Q: The target is a lipocalin/cytosolic fatty-acid binding domain-containing protein from Emiliania huxleyi: MPSAVKDVEIAEGVVTHTYTLLKMIKVKQTLDPAATEPVEGSENGDRVLLLARWDADTCSLVFHKTFPDRQLVETMTNAVSEDGATMTVTLTTTSKGGQSVTTVDTFSRARDSKRWSSG

The starting binder is a nanobody: QVQLQESGGGLVQPGGSLRLSCAASGSISDRDIVGWYRQAPGKQREPVAISKFVDSALYAEPVKGRFTISRDNAQNKVYLQMNSLKPEDTAVYYCWLYRYSDKDESWGQGTQVTVSS

Folding the sequences together gives this model.
């Protein structure tokens, strides 16, 4: 993953996720992992439908994004290591034709920081 | 190491258009990220546009709606269409590639774009 930063804050069952890529794109989302209906938002000018869930079996926060105007679907799985120092991010993007691309990237943080940095 | 070579820069009047091209010496994969940076005199190099996948592009705010990045992985080419050019777009433009497989980046040598009357 090129230069990327994730700020993740979980308070009272709600996740606030801020993602910055290459100091160029900044996305801030406040999502309820218990919600069953997607929330409409915008990402870099594109309409996006967002759903978050917690997967207890894998200790992972999963974001499901649908970009209806581009016919793209993204699933991002964010798994934090037992020591809390490493986050493994698995991103699967599925295009209109059904082709999928999966990447796996590692983020790290200083102790107790809400800020995760790529690499 | 992939080598990148830009072309298509030059002098253009405000409101004009240019199309930059970048040729890569090796294959560009769907997992690779490609993009364009620019550096104006006395300023830091800044990102302009990136393409994460064939159908995914992200733009810096000053160029949204005016610039369009595209990529042709089959021909190992990356493009930047620049419309409605302004004097503040004057800079050296650099092609950039992030290769996912080895987590390494490559830069072109740059091509000058000058927007002036």
């Amino acid at each position: 993953m090129p230069s990327a930063v994730k700020d993740v804050e979980i308070a009272e069952g709600v996740v606030t996720h801020t993602y910055t890529l290459l100091k160029m794109i900044k996305v801030k989302q406040t999502l309820d992992p218990a919600a069953t209906e997607p929330v409409e938002g915008s990402e870099n000018g594109d309409r996006v439908l967002l759903l978050a869930r917690w997967d207890a079996d894998t200790c992972s926060l999963v974001f499901h994004k649908t970009f209806p105007d581009r016919q793209l679907v993204e699933t991002m799985t964010n798994a934090v290591s037992e020591d809390g120092a490493t986050m493994t991010v698995t991103l699967t993007t599925t295009s209109k034709g059904g082709q999928s691309v999966t990447t796996v990237d590692t983020f790290s943080r200083a102790r107790d920081s809400k800020r995760w940095s790529s690499g | 190491q992939v080598q990148l070579q830009e072309s298509g820069g030059g002098l253009v009047q405000p409101g004009g258009s240019l199309r930059l091209s970048c040729a890569a010496s090796g294959s560009i994969s769907d997992r690779d990220i490609v993009g364009w940076y620019r550096q104006a005199p006395g300023k830091q190099r800044e990102p302009v546009a990136i393409s994460k996948f064939v159908d995914s592009a992200l733009y810096a705010e000053p160029v949204k709606g005016r610039f369009t990045i595209s990529r042709d992985n089959a021909q190992n080419k990356v493009y930047l269409q620049m419309n409605s050019l302004k004097p503040e777009d004057t800079a050296v433009y650099y092609c950039w590639l992030y290769r996912y497989s080895d987590k390494d980046e490559s830069w072109g040598q740059g091509t000058q774009v000058t927007v002036s009357s």

Where do they meet?

A: Mostly on the target's strands. The binder's CDR1 rests on target Val101, Thr103 and Pro2. CDR2 covers target Leu21, Leu22, Met24 and Ile25 and reaches Arg70, Thr93 and Val101, while CDR3 meets the N-terminus, Leu22, Thr103 and Val104. Numbering is sequential along each chain, not an antibody scheme. Every structure and effect on binding here is computed, not measured.

Q: What is the impact of Asp55→Glu with Ala57→Met, both in the binder's CDR2?

A: Predicted binding is essentially unaffected. Glu55 keeps the backbone hydrogen bond to target Arg70, and Met57 makes one to target Asn44, which alanine only grazed. Backbone bonds need no particular side chain, so the longer residues may add little. The starting design stays.

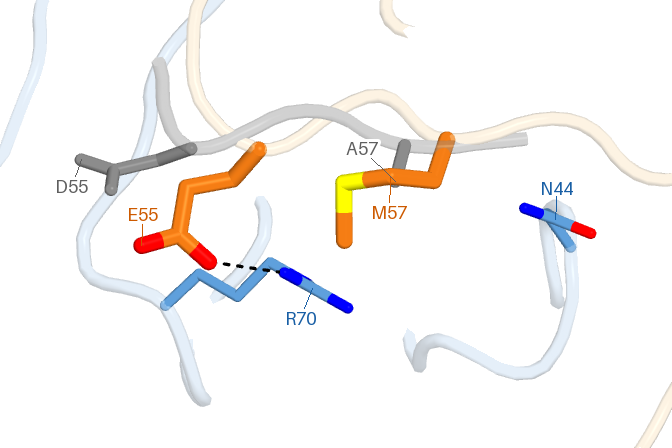
Asp55→Glu and Ala57→Met near target Asn44 and Arg70, with old side chains gray, new ones orange and target residues blue. Dashes in these pictures mark polar contacts in a single prediction; the description keeps to bonds found in a majority of the models.

Q: Is binding enhanced by Ala57→Glu plus Lys103→Leu in CDR3?

A: No, it is predicted to be greatly diminished, and both are dropped. Ala57 lay lightly against target Asn44, and Lys103 against target Met1, Val104 and Asp105. The variant cannot be placed reliably. Adding an acid near target Glu43 and Asp46, or removing a base near Asp105, could be responsible.

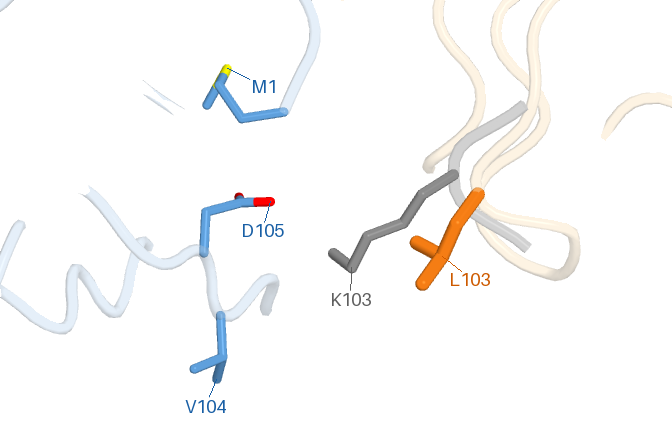
Lys103→Leu, overlaid on the earlier pose, near target Met1, Val104 and Asp105.

Q: Are Ser56→Thr, Leu58→Thr and Tyr100→Phe together better, worse or a tie?

A: Far worse in the prediction, with no dependable placement, so none is kept. Ser56 skimmed target Arg70, Leu58 lay against target Ile25, and Tyr100 covered target Thr103 while hydrogen-bonding to the Val104 backbone. Threonine shortens the reach at 58 and phenylalanine lacks the hydroxyl, but their effects cannot be separated.

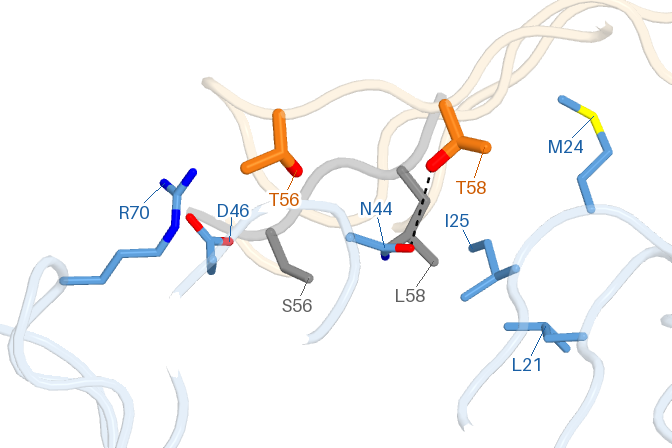
Leu58→Thr and Ser56→Thr near target Met24, Ile25, Asn44 and Arg70.

Q: Could Val54→Leu in CDR2 cost the binder some grip?

A: No, the modelled grip tightens. Valine had no consistent contact, whereas leucine rests against target Thr93 and Gln99 and makes a backbone hydrogen bond to Arg70. Its extra carbon probably lets it reach the strands. Binder Ser56 also gains hydrogen bonds to target Asp46 and Arg70, although binder Arg31 leaves Val101 and Asp55 approaches the like-charged target Glu74. This becomes the best design so far.

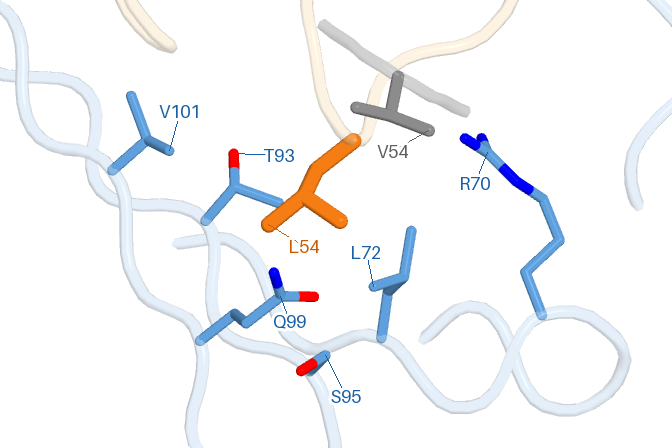
Val54→Leu, with the old binder overlaid on the new pose, near target Arg70, Thr93 and Gln99.

Q: Does Lys52→Tyr in CDR2 with Tyr100→Leu reduce binding?

A: Yes, predicted binding falls sharply, and the pair is discarded. Lys52 only brushed target Leu91, while Tyr100 held target Thr103 and Val104. No trustworthy complex emerges. Leucine cannot supply a side-chain hydrogen bond, but exchanging the charge at 52 for a ring may matter too.

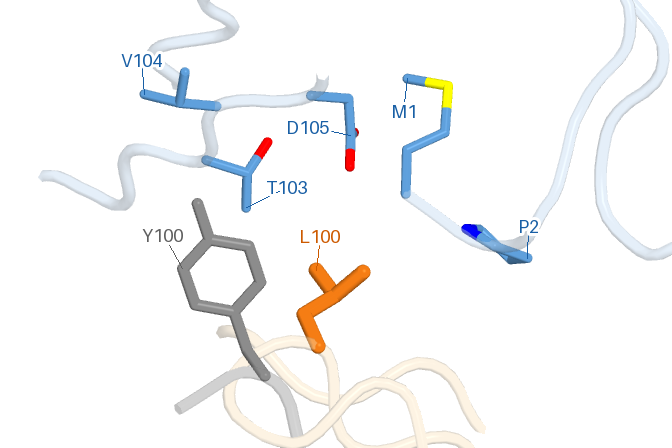
Tyr100→Leu near target Thr103, Val104 and Asp105.

Q: What does Asp55→Phe do alone?

A: Computed binding strength decreases steeply, so aspartate stays. In the best design so far, Asp55 forms a salt bridge with target Lys26 despite sitting near Glu74. The phenylalanine variant has no clear placement. Perhaps a wholly nonpolar ring is poorly suited to those charged neighbours.

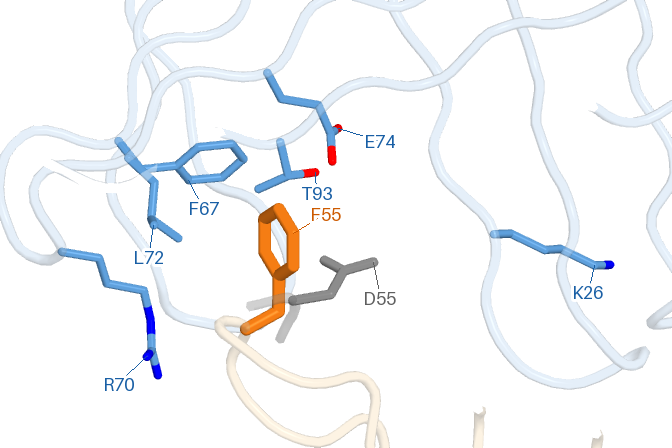
Asp55→Phe near target Lys26, Arg70 and Glu74.

Q: Does Arg31→Asn in CDR1 enhance binding?

A: No, it is predicted to diminish it, and arginine is retained. Arg31 lay across target Thr103, whereas asparagine only grazes Val101 and Thr102, probably because it is too short. Binder Tyr100 also trades its hydrogen bond to the target's Val104 backbone for contacts with Asp105.

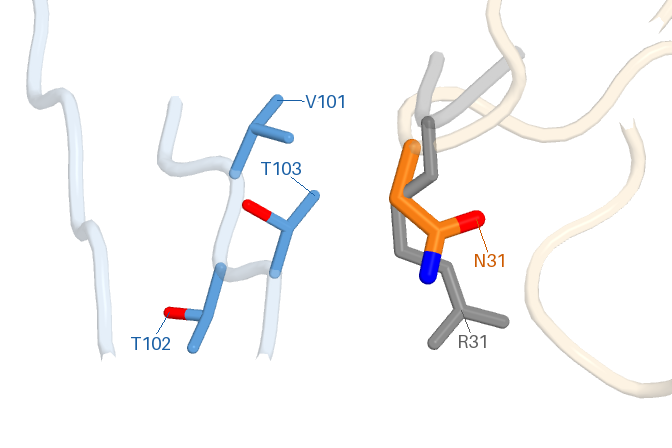
Arg31→Asn near target Val101, Thr102 and Thr103.

Q: How does the step combining Asp55→Tyr, Ser56→Tyr and Tyr100→Gly rate?

A: Far worse by prediction, and it is set aside. It removes the side chains that bridged to target Lys26, hydrogen-bonded to Asp46 and Arg70, and covered Thr103. The resulting arrangement is too uncertain to read. Two neighbouring rings might crowd CDR2, and glycine leaves nothing to pack at 100.

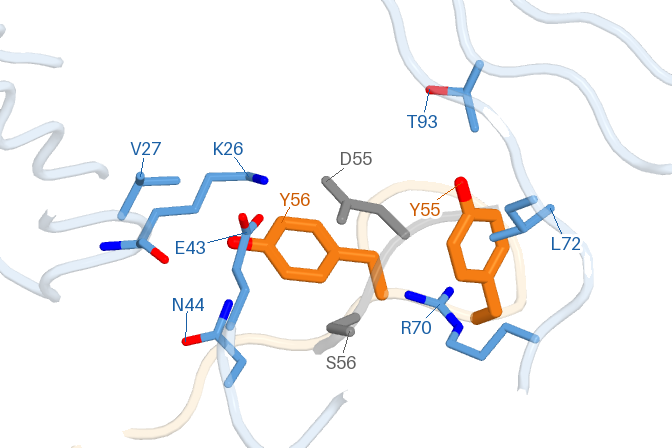
Asp55→Tyr and Ser56→Tyr, overlaid on the earlier pose, near target Lys26, Glu43, Arg70 and Leu72.

Q: Could Ile50→Thr, Phe53→Leu and Asp55→Asn, all in CDR2, weaken the grip?

A: Yes, the expected grip loosens, so none carries forward. Thr50 keeps target Met24 but loses Leu22. Asn55 gives up the bridge to target Lys26, and binder Ser56 loses its bond to Asp46. Leu53 touches target Leu91, Thr93, Val101 and Thr103, where phenylalanine touched Gln99 and Val101, but that wider packing apparently does not compensate.

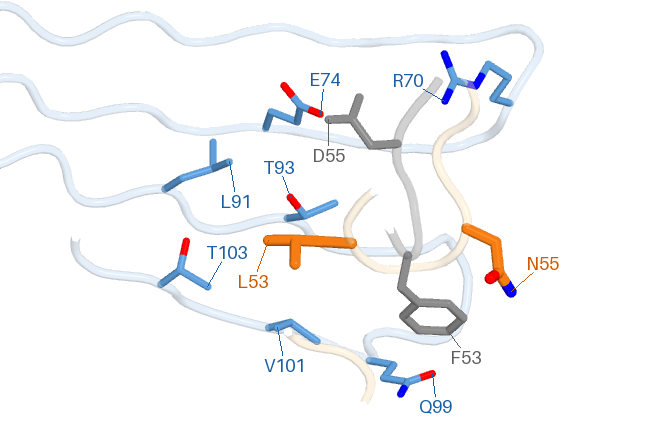
Phe53→Leu and Asp55→Asn near target Glu74, Leu91, Thr93, Val101 and Thr103.

Q: Do Leu54→Ile, Tyr59→Arg and Trp96→Arg reduce binding?

A: Yes, they are predicted to, and all are dropped. Ile54 merely skims target Ser95 and Gln99, losing leucine's contacts with Thr93 and Arg70. Position 59 stays marginal beside target Met24. In CDR3, Arg96 hydrogen-bonds to target Ser3 instead of covering Pro2 and Leu22. Lost packing at 54 or 96 is a plausible cause.

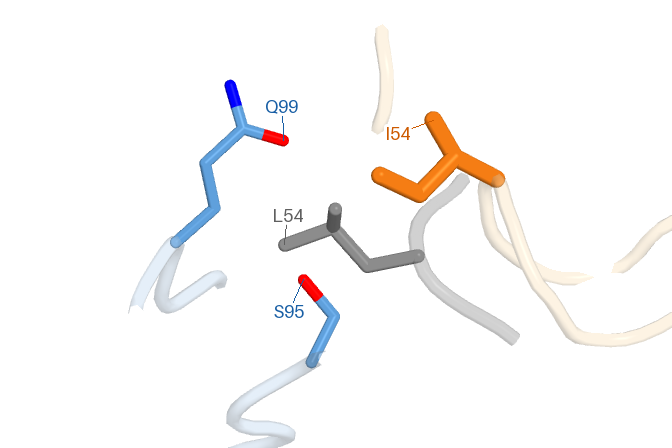
Leu54→Ile, with the old binder overlaid on the new pose, near target Ser95 and Gln99.

Q: What is the effect of Phe53→Tyr with Tyr59→His?

A: Computed binding is about the same, and the best design so far stands. Tyr53 touches target Gln99 and Val101 more lightly than phenylalanine did, and His59 loses a faint contact with target Met24. Neither adds a polar bond, and the small losses seem tolerable.

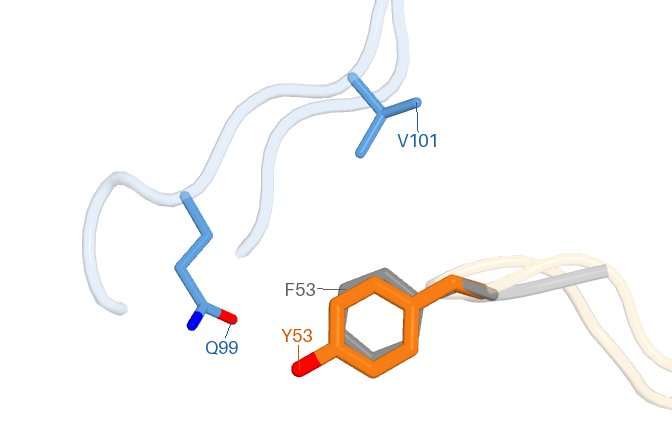
Phe53→Tyr near target Gln99 and Val101.

Q: Is binding enhanced by Asp55→Tyr alone?

A: No, it is essentially unaltered in the prediction, so Asp55 remains. Tyrosine surrenders the bridge to target Lys26 but lies against Phe67, Leu72 and Thr93, hydrogen-bonding to Glu74 and Thr93. Since phenylalanine fares so poorly here, the hydroxyl probably makes the ring acceptable. This also shifts suspicion in the earlier triple mutation toward Ser56→Tyr or Tyr100→Gly.

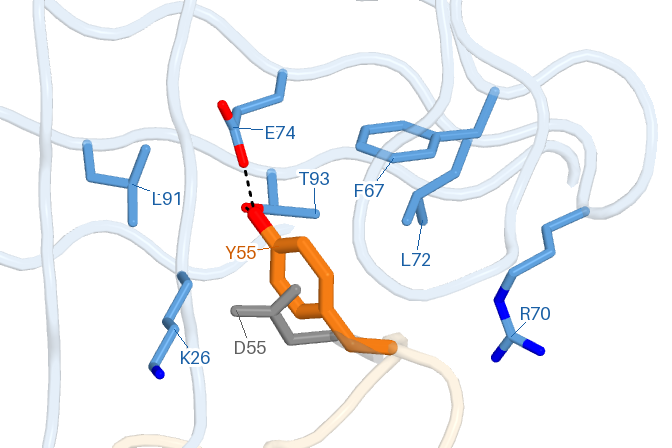
Asp55→Tyr near target Lys26, Phe67, Leu72, Glu74 and Thr93.

Q: Better, worse or a tie for Asp30→Asn, Leu58→Arg and Lys103→Arg?

A: Better, as modelled, and all three join the best design so far. Leu58 lay against target Leu21 and Lys26, while Arg58 runs along Met24, Ile25 and Asn44 to form a salt bridge with Glu43. Where lysine brushed target Met1, Arg103 bridges to Asp105 and hydrogen-bonds to the Val104 backbone. Position 30 still just grazes target Val101, and binder Asp55 gains a bridge to Arg70. Pairing arginines with target acids is the likely benefit, though no mutation is isolated.

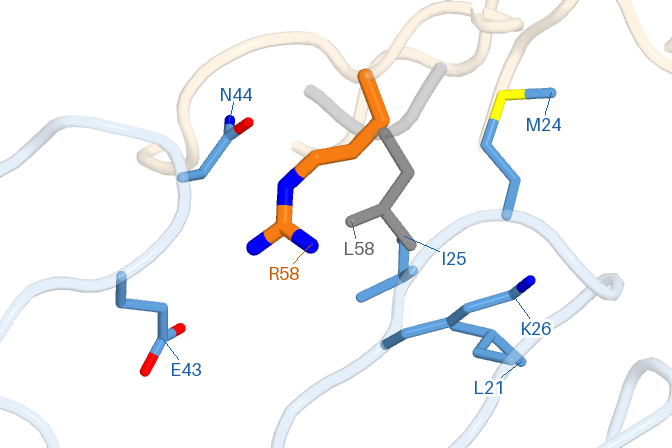
Leu58→Arg near target Met24, Ile25, Glu43 and Asn44.

Q: Could Ser56→Leu with Tyr98→Trp in CDR3 cost some grip?

A: No, the predicted grip tightens, and both carry forward. Leu56 exchanges serine's hydrogen bond to target Asp46 for packing against Phe67, Arg70 and Leu72. Trp98 still covers target Met1 and Pro2, without tyrosine's bond to the Met1 backbone. Binder Lys52 gains a salt bridge to target Glu74, while binder 54 and 55 lose their bonds to Arg70. Burying more nonpolar surface may outweigh those losses, but the credit belongs to the pair.

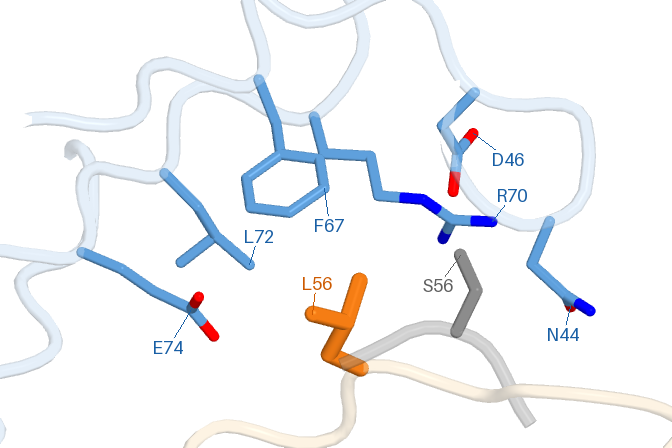
Ser56→Leu near target Asp46, Phe67, Arg70 and Leu72.

Q: Do Asn30→Ala, Ile33→Thr and Ile50→Phe reduce binding?

A: Yes, computed binding drops, and they are not kept. In CDR1, the smaller Ala30 and Thr33 retain only faint contact with target Val101 and Pro2, respectively, where their predecessors packed. Phe50 adds target Leu21 to Leu22 and Met24. The thinner CDR1 contact may be the cost, although the larger ring could also fit poorly.

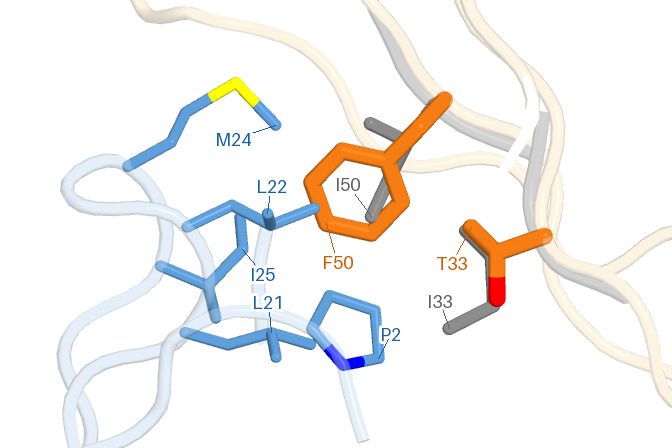
Ile50→Phe and Ile33→Thr near target Pro2, Leu21, Leu22 and Met24.

Q: What is the impact of Ala57→Asp with Tyr100→Arg?

A: Predicted binding strength decreases, so both are dropped. Asp57 turns a light touch on target Arg70 into a salt bridge, and Arg100 bridges to target Asp105 while still covering Thr103. However, binder 100 and 103 both lose their hydrogen bonds to the target's Val104 backbone, and binder Arg31 leaves Thr103. New salt bridges apparently need not repay the contacts they displace.

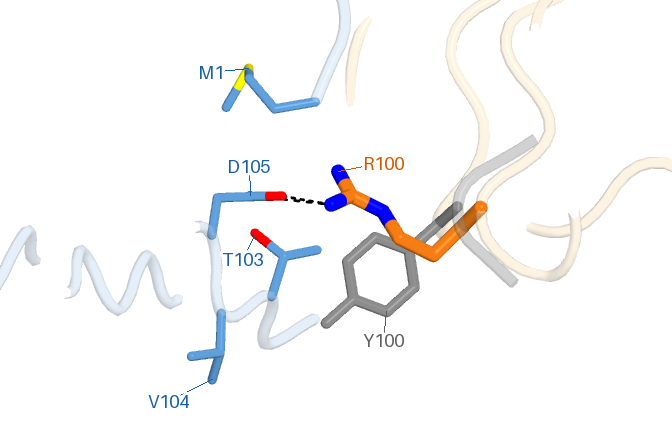
Tyr100→Arg near target Thr103, Val104 and Asp105.

Q: Is binding enhanced by Leu56→Tyr?

A: No, it is predicted to be much diminished, and leucine stays. Tyrosine keeps target Phe67 and Leu72 and hydrogen-bonds to Glu43, but loses Arg70. Binder Lys52 also loses its bridge to target Glu74, Leu54 its contact with Leu72, and Tyr59 its backbone bond to Asn44. The ring is probably too bulky and disturbs the surrounding loop.

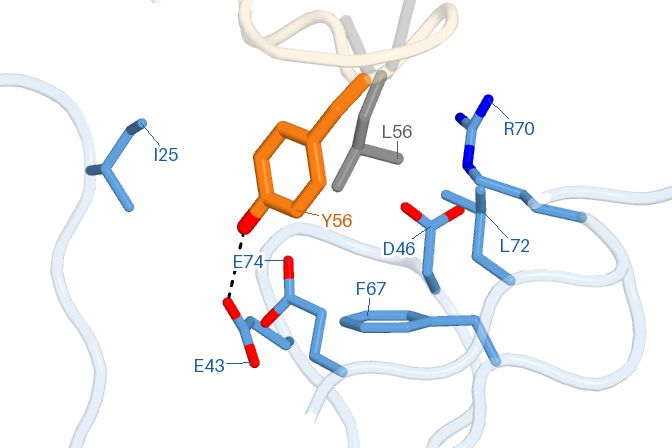
Leu56→Tyr near target Glu43, Phe67, Arg70, Leu72 and Glu74.

Q: Which design comes out best overall?

A: The one carrying Asp30→Asn, Val54→Leu, Ser56→Leu, Leu58→Arg, Tyr98→Trp and Lys103→Arg. It is predicted to bind far better than the start, with moderate confidence in its interface.

Its sequence is: QVQLQESGGGLVQPGGSLRLSCAASGSISNRDIVGWYRQAPGKQREPVAISKFLDLARYAEPVKGRFTISRDNAQNKVYLQMNSLKPEDTAVYYCWLWRYSDRDESWGQGTQVTVSS

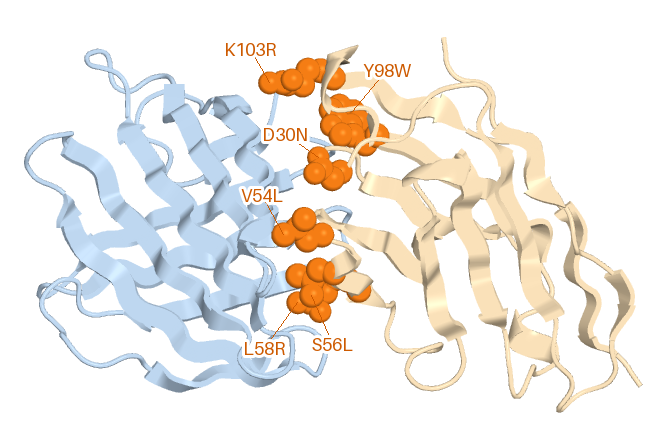
The whole final complex, with the target pale blue, the binder pale orange and side chains that differ from the start as orange spheres.

Q: What does this target want from a binder?

A: The predictions favor nonpolar packing flanked by well-placed positive charges. Binder Leu54, the only gain isolated to one mutation, lies over target Leu72, Thr93 and Gln99, and Leu56 meets Phe67 and Leu72. Binder Ile50 covers target Leu22 and Met24, Phe53 and the long Arg31 cover Val101 and Thr103, and Ile33, Trp96 and Trp98 surround Pro2. Among the charges, binder Lys52 pairs with target Glu74, Arg58 with Glu43 and Asp46, and Arg103 with Asp105. Binder Tyr100 and Arg103 hold the target's Val104 backbone.

The predictions argue against phenylalanine at 55, tyrosine at 56 and asparagine at 31. Replacing Tyr100 or Ile50 also looks unfavorable, though that evidence comes only from combined mutations.